User: A phenylalanine sits on a strand of Nocardia single-stranded DNA-binding protein, just past a loop bearing a glutamate and a lysine. I'd like to follow a minibinder against that site.

The target sequence: MQTSQVKGFIIGEVNLGFTPKGLAYCHFPVAFSQSVKNKNTDEWEKTKNVVLNATAWGDLAEFIGEKFEKFTEIELSGIVYEDTYTGNDGEERKSLKIDVRTVSGPLPKRGGGSSNGGWDV

The starting binder: QSRAIRAFIMTLDALASMDNFEEIRRESRRDMREIAEKFGLSDDEKAELYNIYREFIERMERKFANQ

A model of the two together, with the target as the first chain:
């Protein structure tokens, strides 16, 4: 089985759910970027952002939902694949997905969110 | 860079590929507020986050005006 290692950032909600038979699953978008060197400035620039729509199952899904949240770094491995669908305008569109097999690396710090402070901006 | 700033920059980078400026503006503002809450930012840190947001929105405005 071929897997891909992804070191990325969770940019949306980690949606934990359960099937009618009680099997856990979770869905979350994870982003990572590539850097390329700008030939005019000789400096590294971020030029590509890739979003993978991640799915995990079972005990792994519950673990991810418990320990990870939006705006958290995550290192994971899984099977990356592409779904193709037709949009409302008749154009083919692509969705990159990853079926998560493992989560690795340090766990995120517990500290994201007990504050109820408001912000009027 | 702090964790909050890194988080915000990553989300803005992902939002920048959207094709609707009003959606970009709405989503980036929401993410800014959620980050400030989740990381418990001080007023000074919120001001820094807001400056990043403002510069991003100005860049997106120019991008869509040139298309």
């Amino acid at each position: 089985m071929q897997t891909s290692q992804v070191k990325g950032f969770i940019i949306g909600e980690v949606n934990l759910g359960f099937t009618p038979k009680g099997l856990a699953y979770c869905h979350f978008p994870v982003a990572f970027s590539q850097s390329v060197k700008n030939k005019n400035t000789d400096e590294w620039e971020k030029t590509k952002n890739v979003v993978l729509n991640a799915t995990a199952w079972g005990d792994l899904a519950e673990f991810i939902g418990e320990k990870f949240e939006k705006f958290t770094e995550i290192e994971l491995s899984g099977i990356v694949y592409e779904d193709t669908y037709t949009g409302n305008d008749g154009e083919e569109r692509k969705s990159l997905k990853i079926d998560v097999r493992t989560v690795s690396g340090p766990l995120p710090k517990r500290g994201g969110g007990s504050s109820n402070g408001g912000w009027d901006v | 860079q702090s964790r909050a700033i890194r988080a915000f920059i990553m989300t803005l980078d992902a939002l920048a590929s959207m094709d609707n400026f009003e959606e970009i503006r709405r989503e980036s503002r929401r993410d800014m507020r959620e980050i400030a809450e989740k990381f418990g930012l001080s007023d000074d840190e919120k001001a820094e986050l807001y400056n990043i947001y403002r510069e991003f929105i100005e860049r997106m405005e120019r991008k869509f005006a040139n298309q």

Reply: That phenylalanine is the target's F71, and the starting binder has no reliable placement on the protein. All structures and binding changes here are computed, and none is confirmed by experiment.

User: What does M32Q+K46H do to the binder?

Reply: Predicted binding is essentially unchanged. Neither Q32 on helix 2 nor H46 on helix 3 keeps a steady hold on the target, so the starting sequence remains the working design.

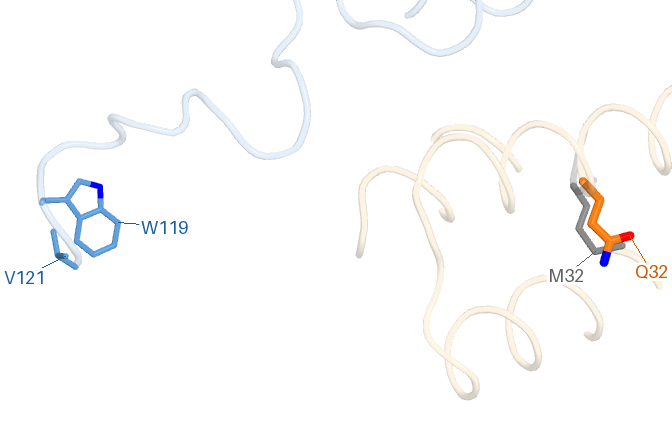
M32Q near target W119 and V121, with the old side chain gray, the new one orange and target residues blue. Dashes in these pictures mark polar contacts in a single prediction; a bond that most other predictions lack is treated as absent in the text.

User: And M10A+D13N, on helix 1?

Reply: This mutant is more likely to bind, by the model, and becomes the working design. It has a defined pose, with A10 against target F9 and N13 packing on and hydrogen-bonding to target N49. Trimming the methionine may let the helix approach the strands, and a neutral amide suits an asparagine partner, but their separate effects are unknown.

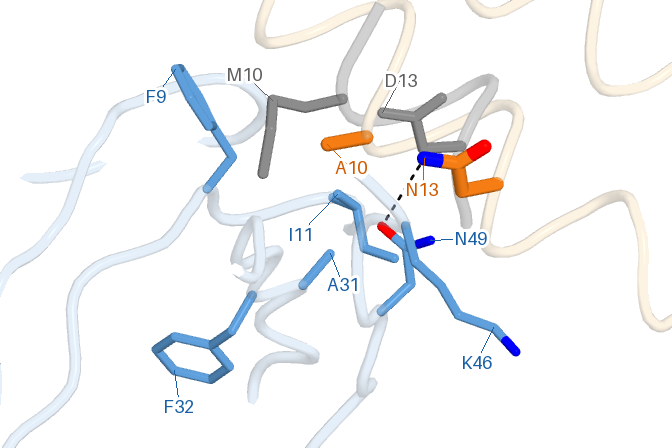
M10A+D13N with target F9, I11, A31 and N49.

User: What about A7I+T11L+R29D?

Reply: A large predicted loss. In the working design, A7 rests on target F9 and F71, T11 on I11 and F71, and R29 on V121. The mutant has no dependable pose, perhaps because larger side chains push helix 1 away.

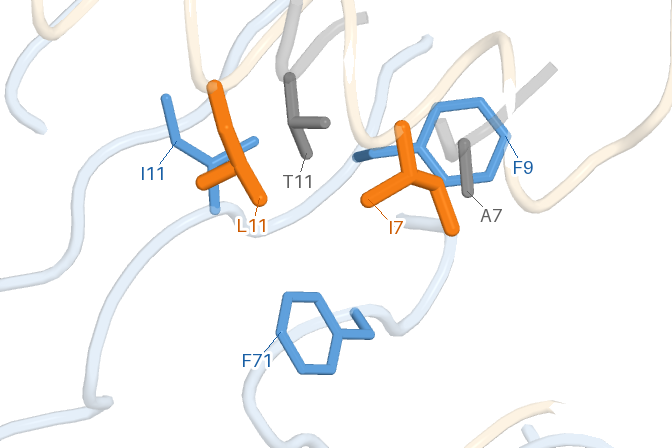
A7I+T11L beside target F9, I11 and F71.

User: How does A10V+K46V fare?

Reply: It ranks worse, and its placement becomes uncertain. Valine adds a branch where A10 meets target F9, which could crowd the ring. K46 had been lying against target W119, though, so either replacement may be responsible.

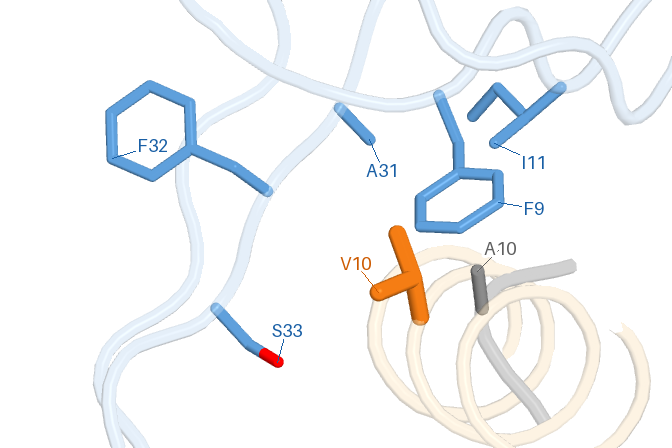
A10V near target F9, I11 and A31.

User: R29M+M32W, both on helix 2?

Reply: It is predicted to bind much more weakly. R29 and M32 both touch target V121, and M32 also meets W119, at the end of the target's glycine-rich tail. No clear pose survives, so added hydrophobic bulk apparently fails to secure that tail.

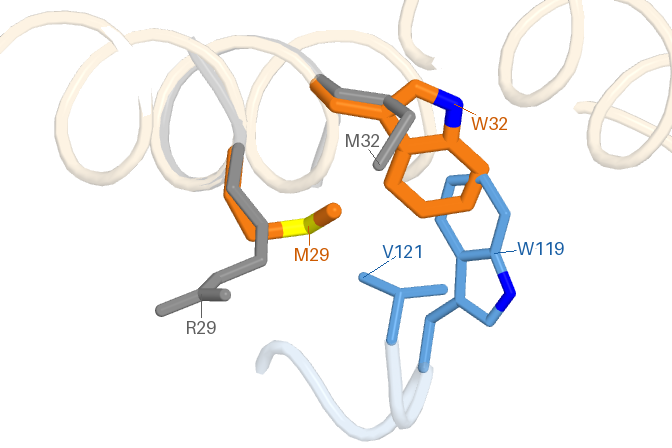
R29M+M32W overlaid on the working design's pose, with target W119 and V121.

User: What happens with A36V+K46I?

Reply: The model makes it far less likely to bind. Binder A36 and K46 both lie against target W119, and with the replacements the pose is unresolved. Beta-branched residues are less favorable in helices, which may contribute.

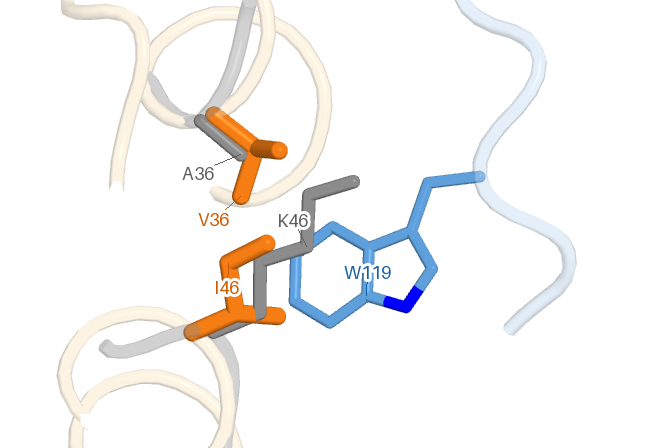
A36V+K46I overlaid on the working design's pose, with target W119.

User: And A10I+D31S+I35V?

Reply: This mutant ranks much worse and has no settled pose. Serine cannot keep D31's salt bridge to target K70, valine shortens I35 where it meets target F71, and isoleucine enlarges A10 against target F9. Any of these could matter.

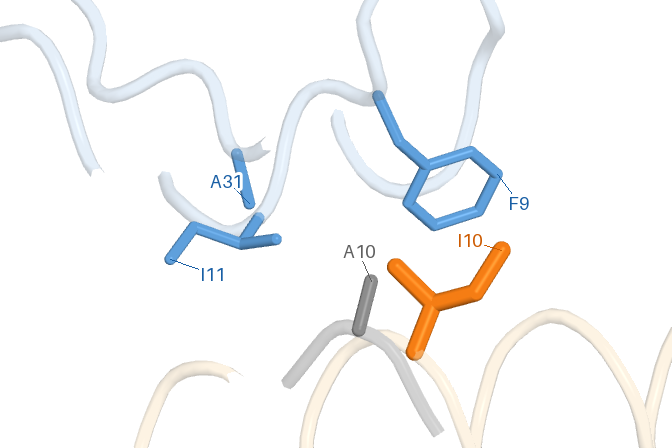
A10I with target F9, I11 and A31.

User: What does E37D+K38R+L49F give?

Reply: A steep predicted loss. Binder K38 lies along target E69 and F71 and forms a salt bridge with E69, while E37 touches S115 and L49 grazes W119. Both charges are preserved, yet the pose is lost, and the contacts don't show why.

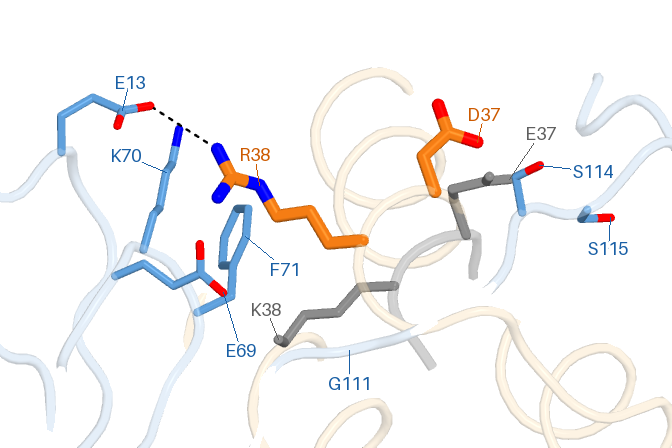
E37D+K38R near target E69, K70, F71 and S115.

User: How about A10I+K38I?

Reply: It is far less likely to bind, by the model, and cannot be placed reliably. Isoleucine lacks the charge that pairs K38 with target E69, and position 10 again brings extra bulk to target F9.

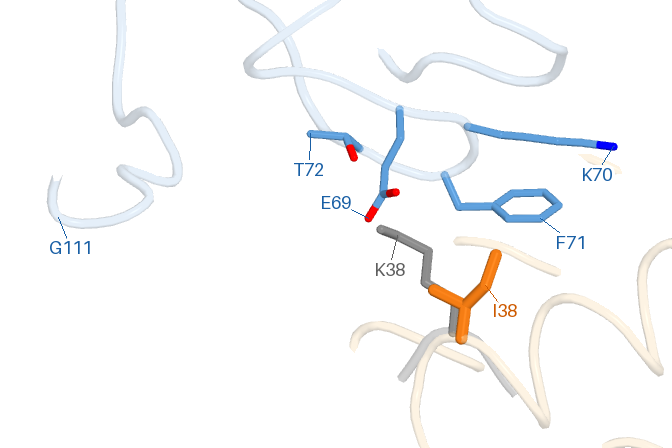
K38I beside target E69, K70, F71 and T72.

User: R6Y+K38L+K46W?

Reply: Predicted binding is much weaker, with no firm pose. R6 on helix 1 packs against target F9 and pairs with E73, much as K38 does with F71 and E69. Tyrosine and leucine offer packing without the charge, a plausible cost, although K46W beside target W119 may share the blame.

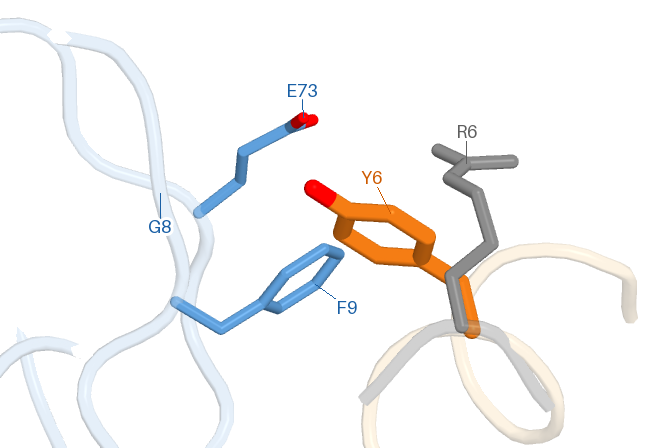
R6Y overlaid on the working design's pose, with target G8, F9 and E73.

User: What of R33K+E37P+L49Y?

Reply: It ranks far worse, leaving no trustworthy pose. All three positions face the target's tail: R33 at W119 and V121, E37 at S115, and L49 lightly at W119. Proline is a natural suspect, since it breaks the backbone hydrogen bonding that helix 2 needs.

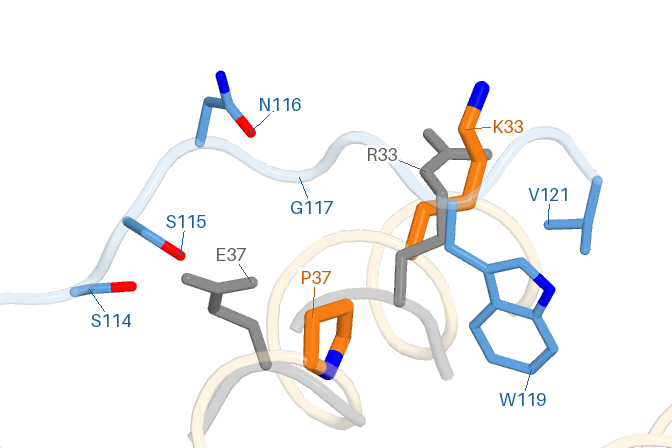
R33K+E37P overlaid on the working design's pose, with target S115, W119 and V121.

User: And A14F+E34Y+K46M?

Reply: The predicted loss is large, and the placement is again uncertain. A14 only brushes target I11 and V51, but phenylalanine may overfill that gap. Tyrosine removes E34's charge, which lies near the like-charged target E13 but pairs with K70. K46M also alters the contact with target W119.

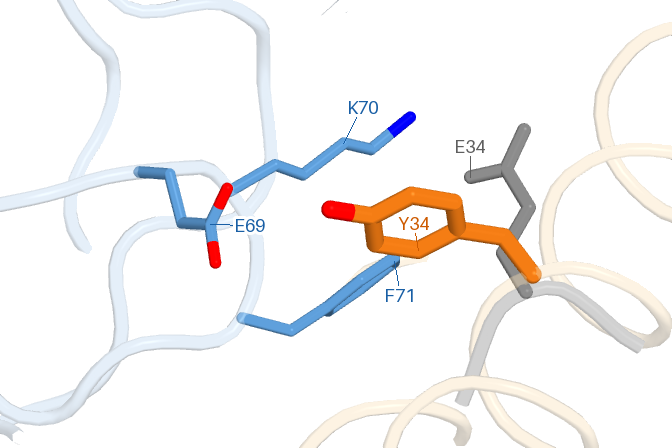
E34Y with target E69, K70 and F71.

User: What does R3A+S17M+F39Y do?

Reply: It is predicted to bind much more tightly and becomes the working design. F39 only grazed target F71, whereas Y39 hydrogen-bonds to that residue's backbone, probably through its added hydroxyl. M17 reaches target N49 where serine had no steady contact, and A3 skims target F9 as arginine did. Binder K38 also gains a hydrogen bond to target T72, while R33 leaves V121. The credit belongs to the set.

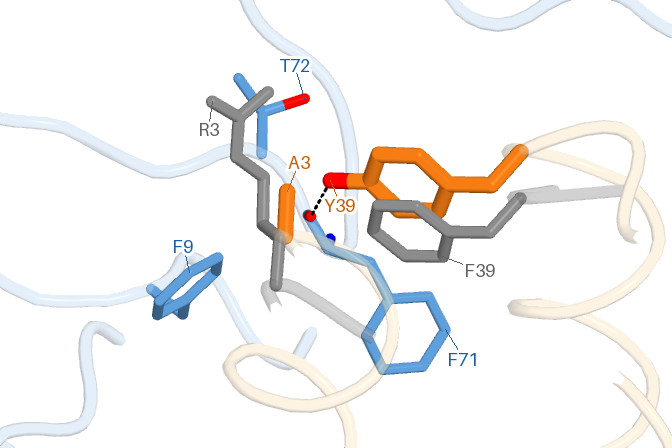
R3A+F39Y with target F9, F71 and T72.

User: From there, A3T+Y50R?

Reply: A predicted gain, making this the working design. T3 packs against target F9, which alanine hardly reached. On helix 3, R50 gives up the tyrosine's contact with target V121, suggesting that this contact is dispensable.

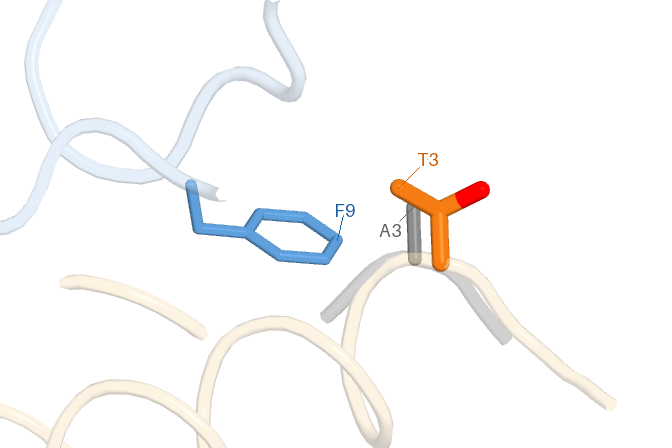
A3T beside target F9.

User: How does E34K+Y39F compare?

Reply: It ranks much worse. K34 still touches target F71, but a positive charge replaces the salt bridge to K70, and F39 cannot hydrogen-bond to the F71 backbone. The binder shifts, with T11 leaving target I11 and K38 losing its bond to T72.

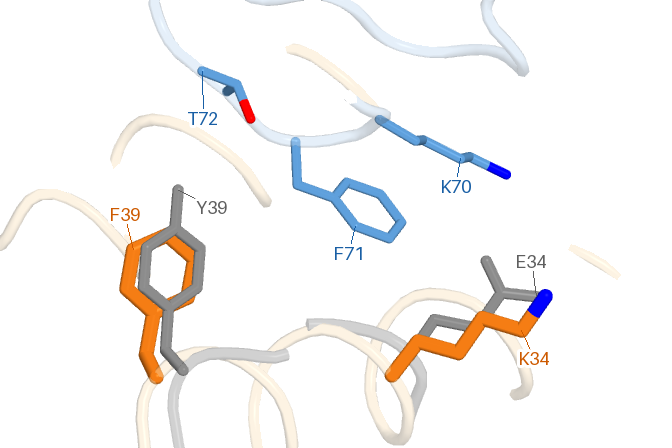
E34K+Y39F with target K70, F71 and T72.

User: And A10I+I35F?

Reply: By the model, binding is far less likely, and no clear pose remains. The replacements enlarge side chains already against target F9 and F71, respectively. Every mutant that enlarges A10 ranks worse, consistent with a tight fit, though each carries other replacements too.

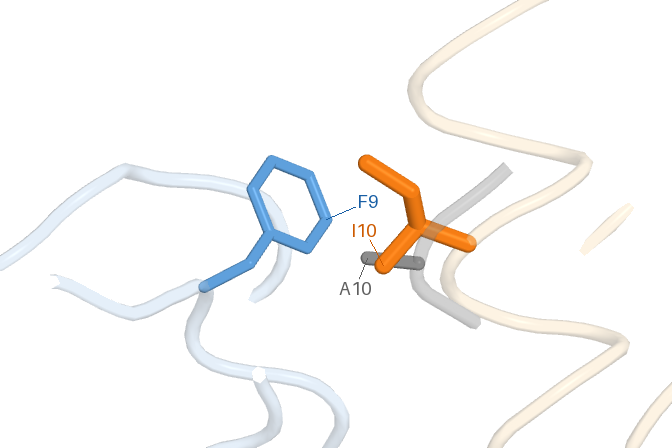
A10I against target F9.

User: What about N20D+Y39F?

Reply: It is predicted to bind more weakly. Binder position 20, in a loop, has no lasting target contact either way, so the missing hydroxyl is the likelier cause. The bond to target F71's backbone disappears and the pose shifts, separating E34 from F71 and breaking K38's bond to T72.

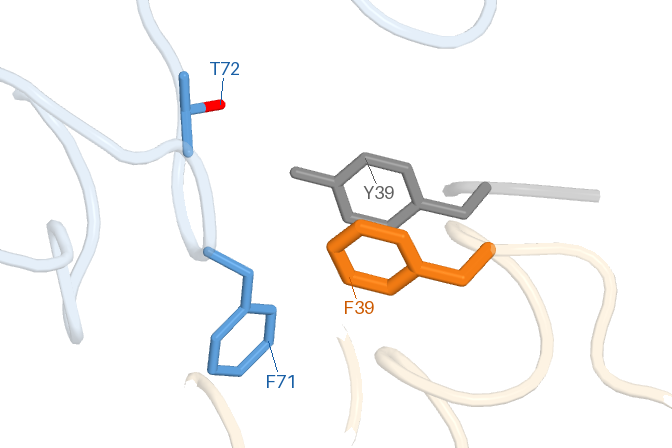
Y39F beside target F71 and T72.

User: M17Y+E34L?

Reply: That brings a large predicted loss. M17 covers target N49 and V51, whereas the stiffer tyrosine only brushes N49. L34 keeps the contact with target F71 but not the salt bridge to K70, and binder T11 slips off target I11.

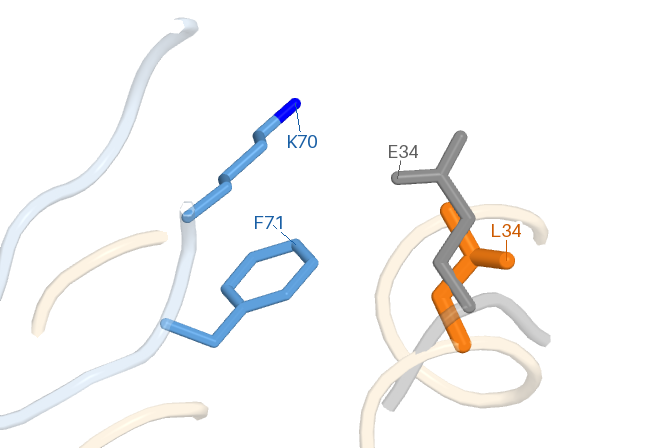
E34L with target K70 and F71.

User: And T11V+Y39H?

Reply: This mutant ranks far worse. V11 touches target I11 and F71 just as threonine does, which points toward position 39. Histidine, probably too short, misses the F71 backbone, and binder K38 again loses its bond to target T72.

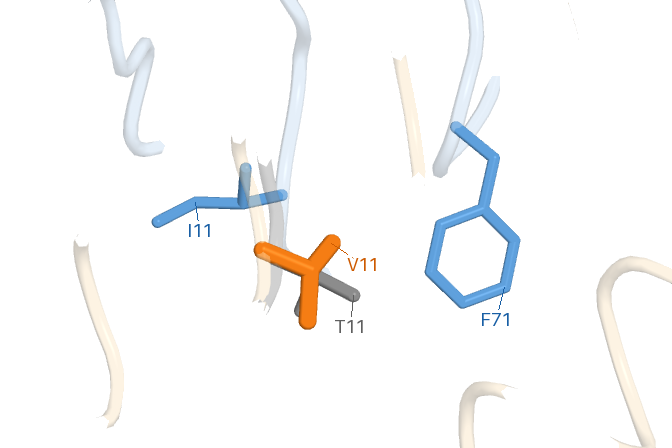
T11V with target I11 and F71.

User: Which design is best overall, and what does this target want?

Reply: The best carries M10A+D13N, R3A+S17M+F39Y and A3T+Y50R. It ranks far better than the start, with a confidently predicted interface.

Its sequence: QSTAIRAFIATLNALAMMDNFEEIRRESRRDMREIAEKYGLSDDEKAELRNIYREFIERMERKFANQ

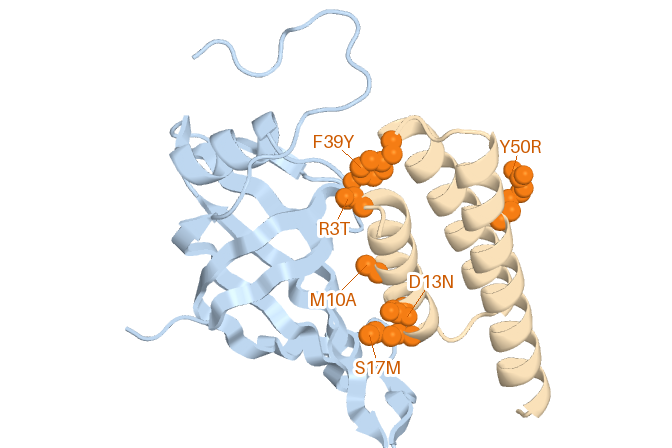
The final complex, with the target pale blue, the binder pale orange and side chains that differ from the start as orange spheres.

The predictions favor two helices fitted around the target's F9 and F71. On binder helix 1, compact T3, A7 and A10 meet F9, T11 meets I11 and F71, and R6 supplies a positive charge for E73. Further along, polar N13 and flexible M17 cover the target's N49, with M17 also reaching V51.

On helix 2, the model favors acidic D31 and E34 facing target K70, hydrophobic I35 against F71, and K38 reaching E69 and T72. Tyrosine is preferred at 39, where it bonds to the F71 backbone and appears to support K38's bond to T72.

Since replacements come in groups, individual preferences are inferences. The predictions argue against bulk at binder positions 7 and 10, removing the salt bridges, proline within helix 2, and adding hydrophobic residues opposite the target's tail, which the final interface does without.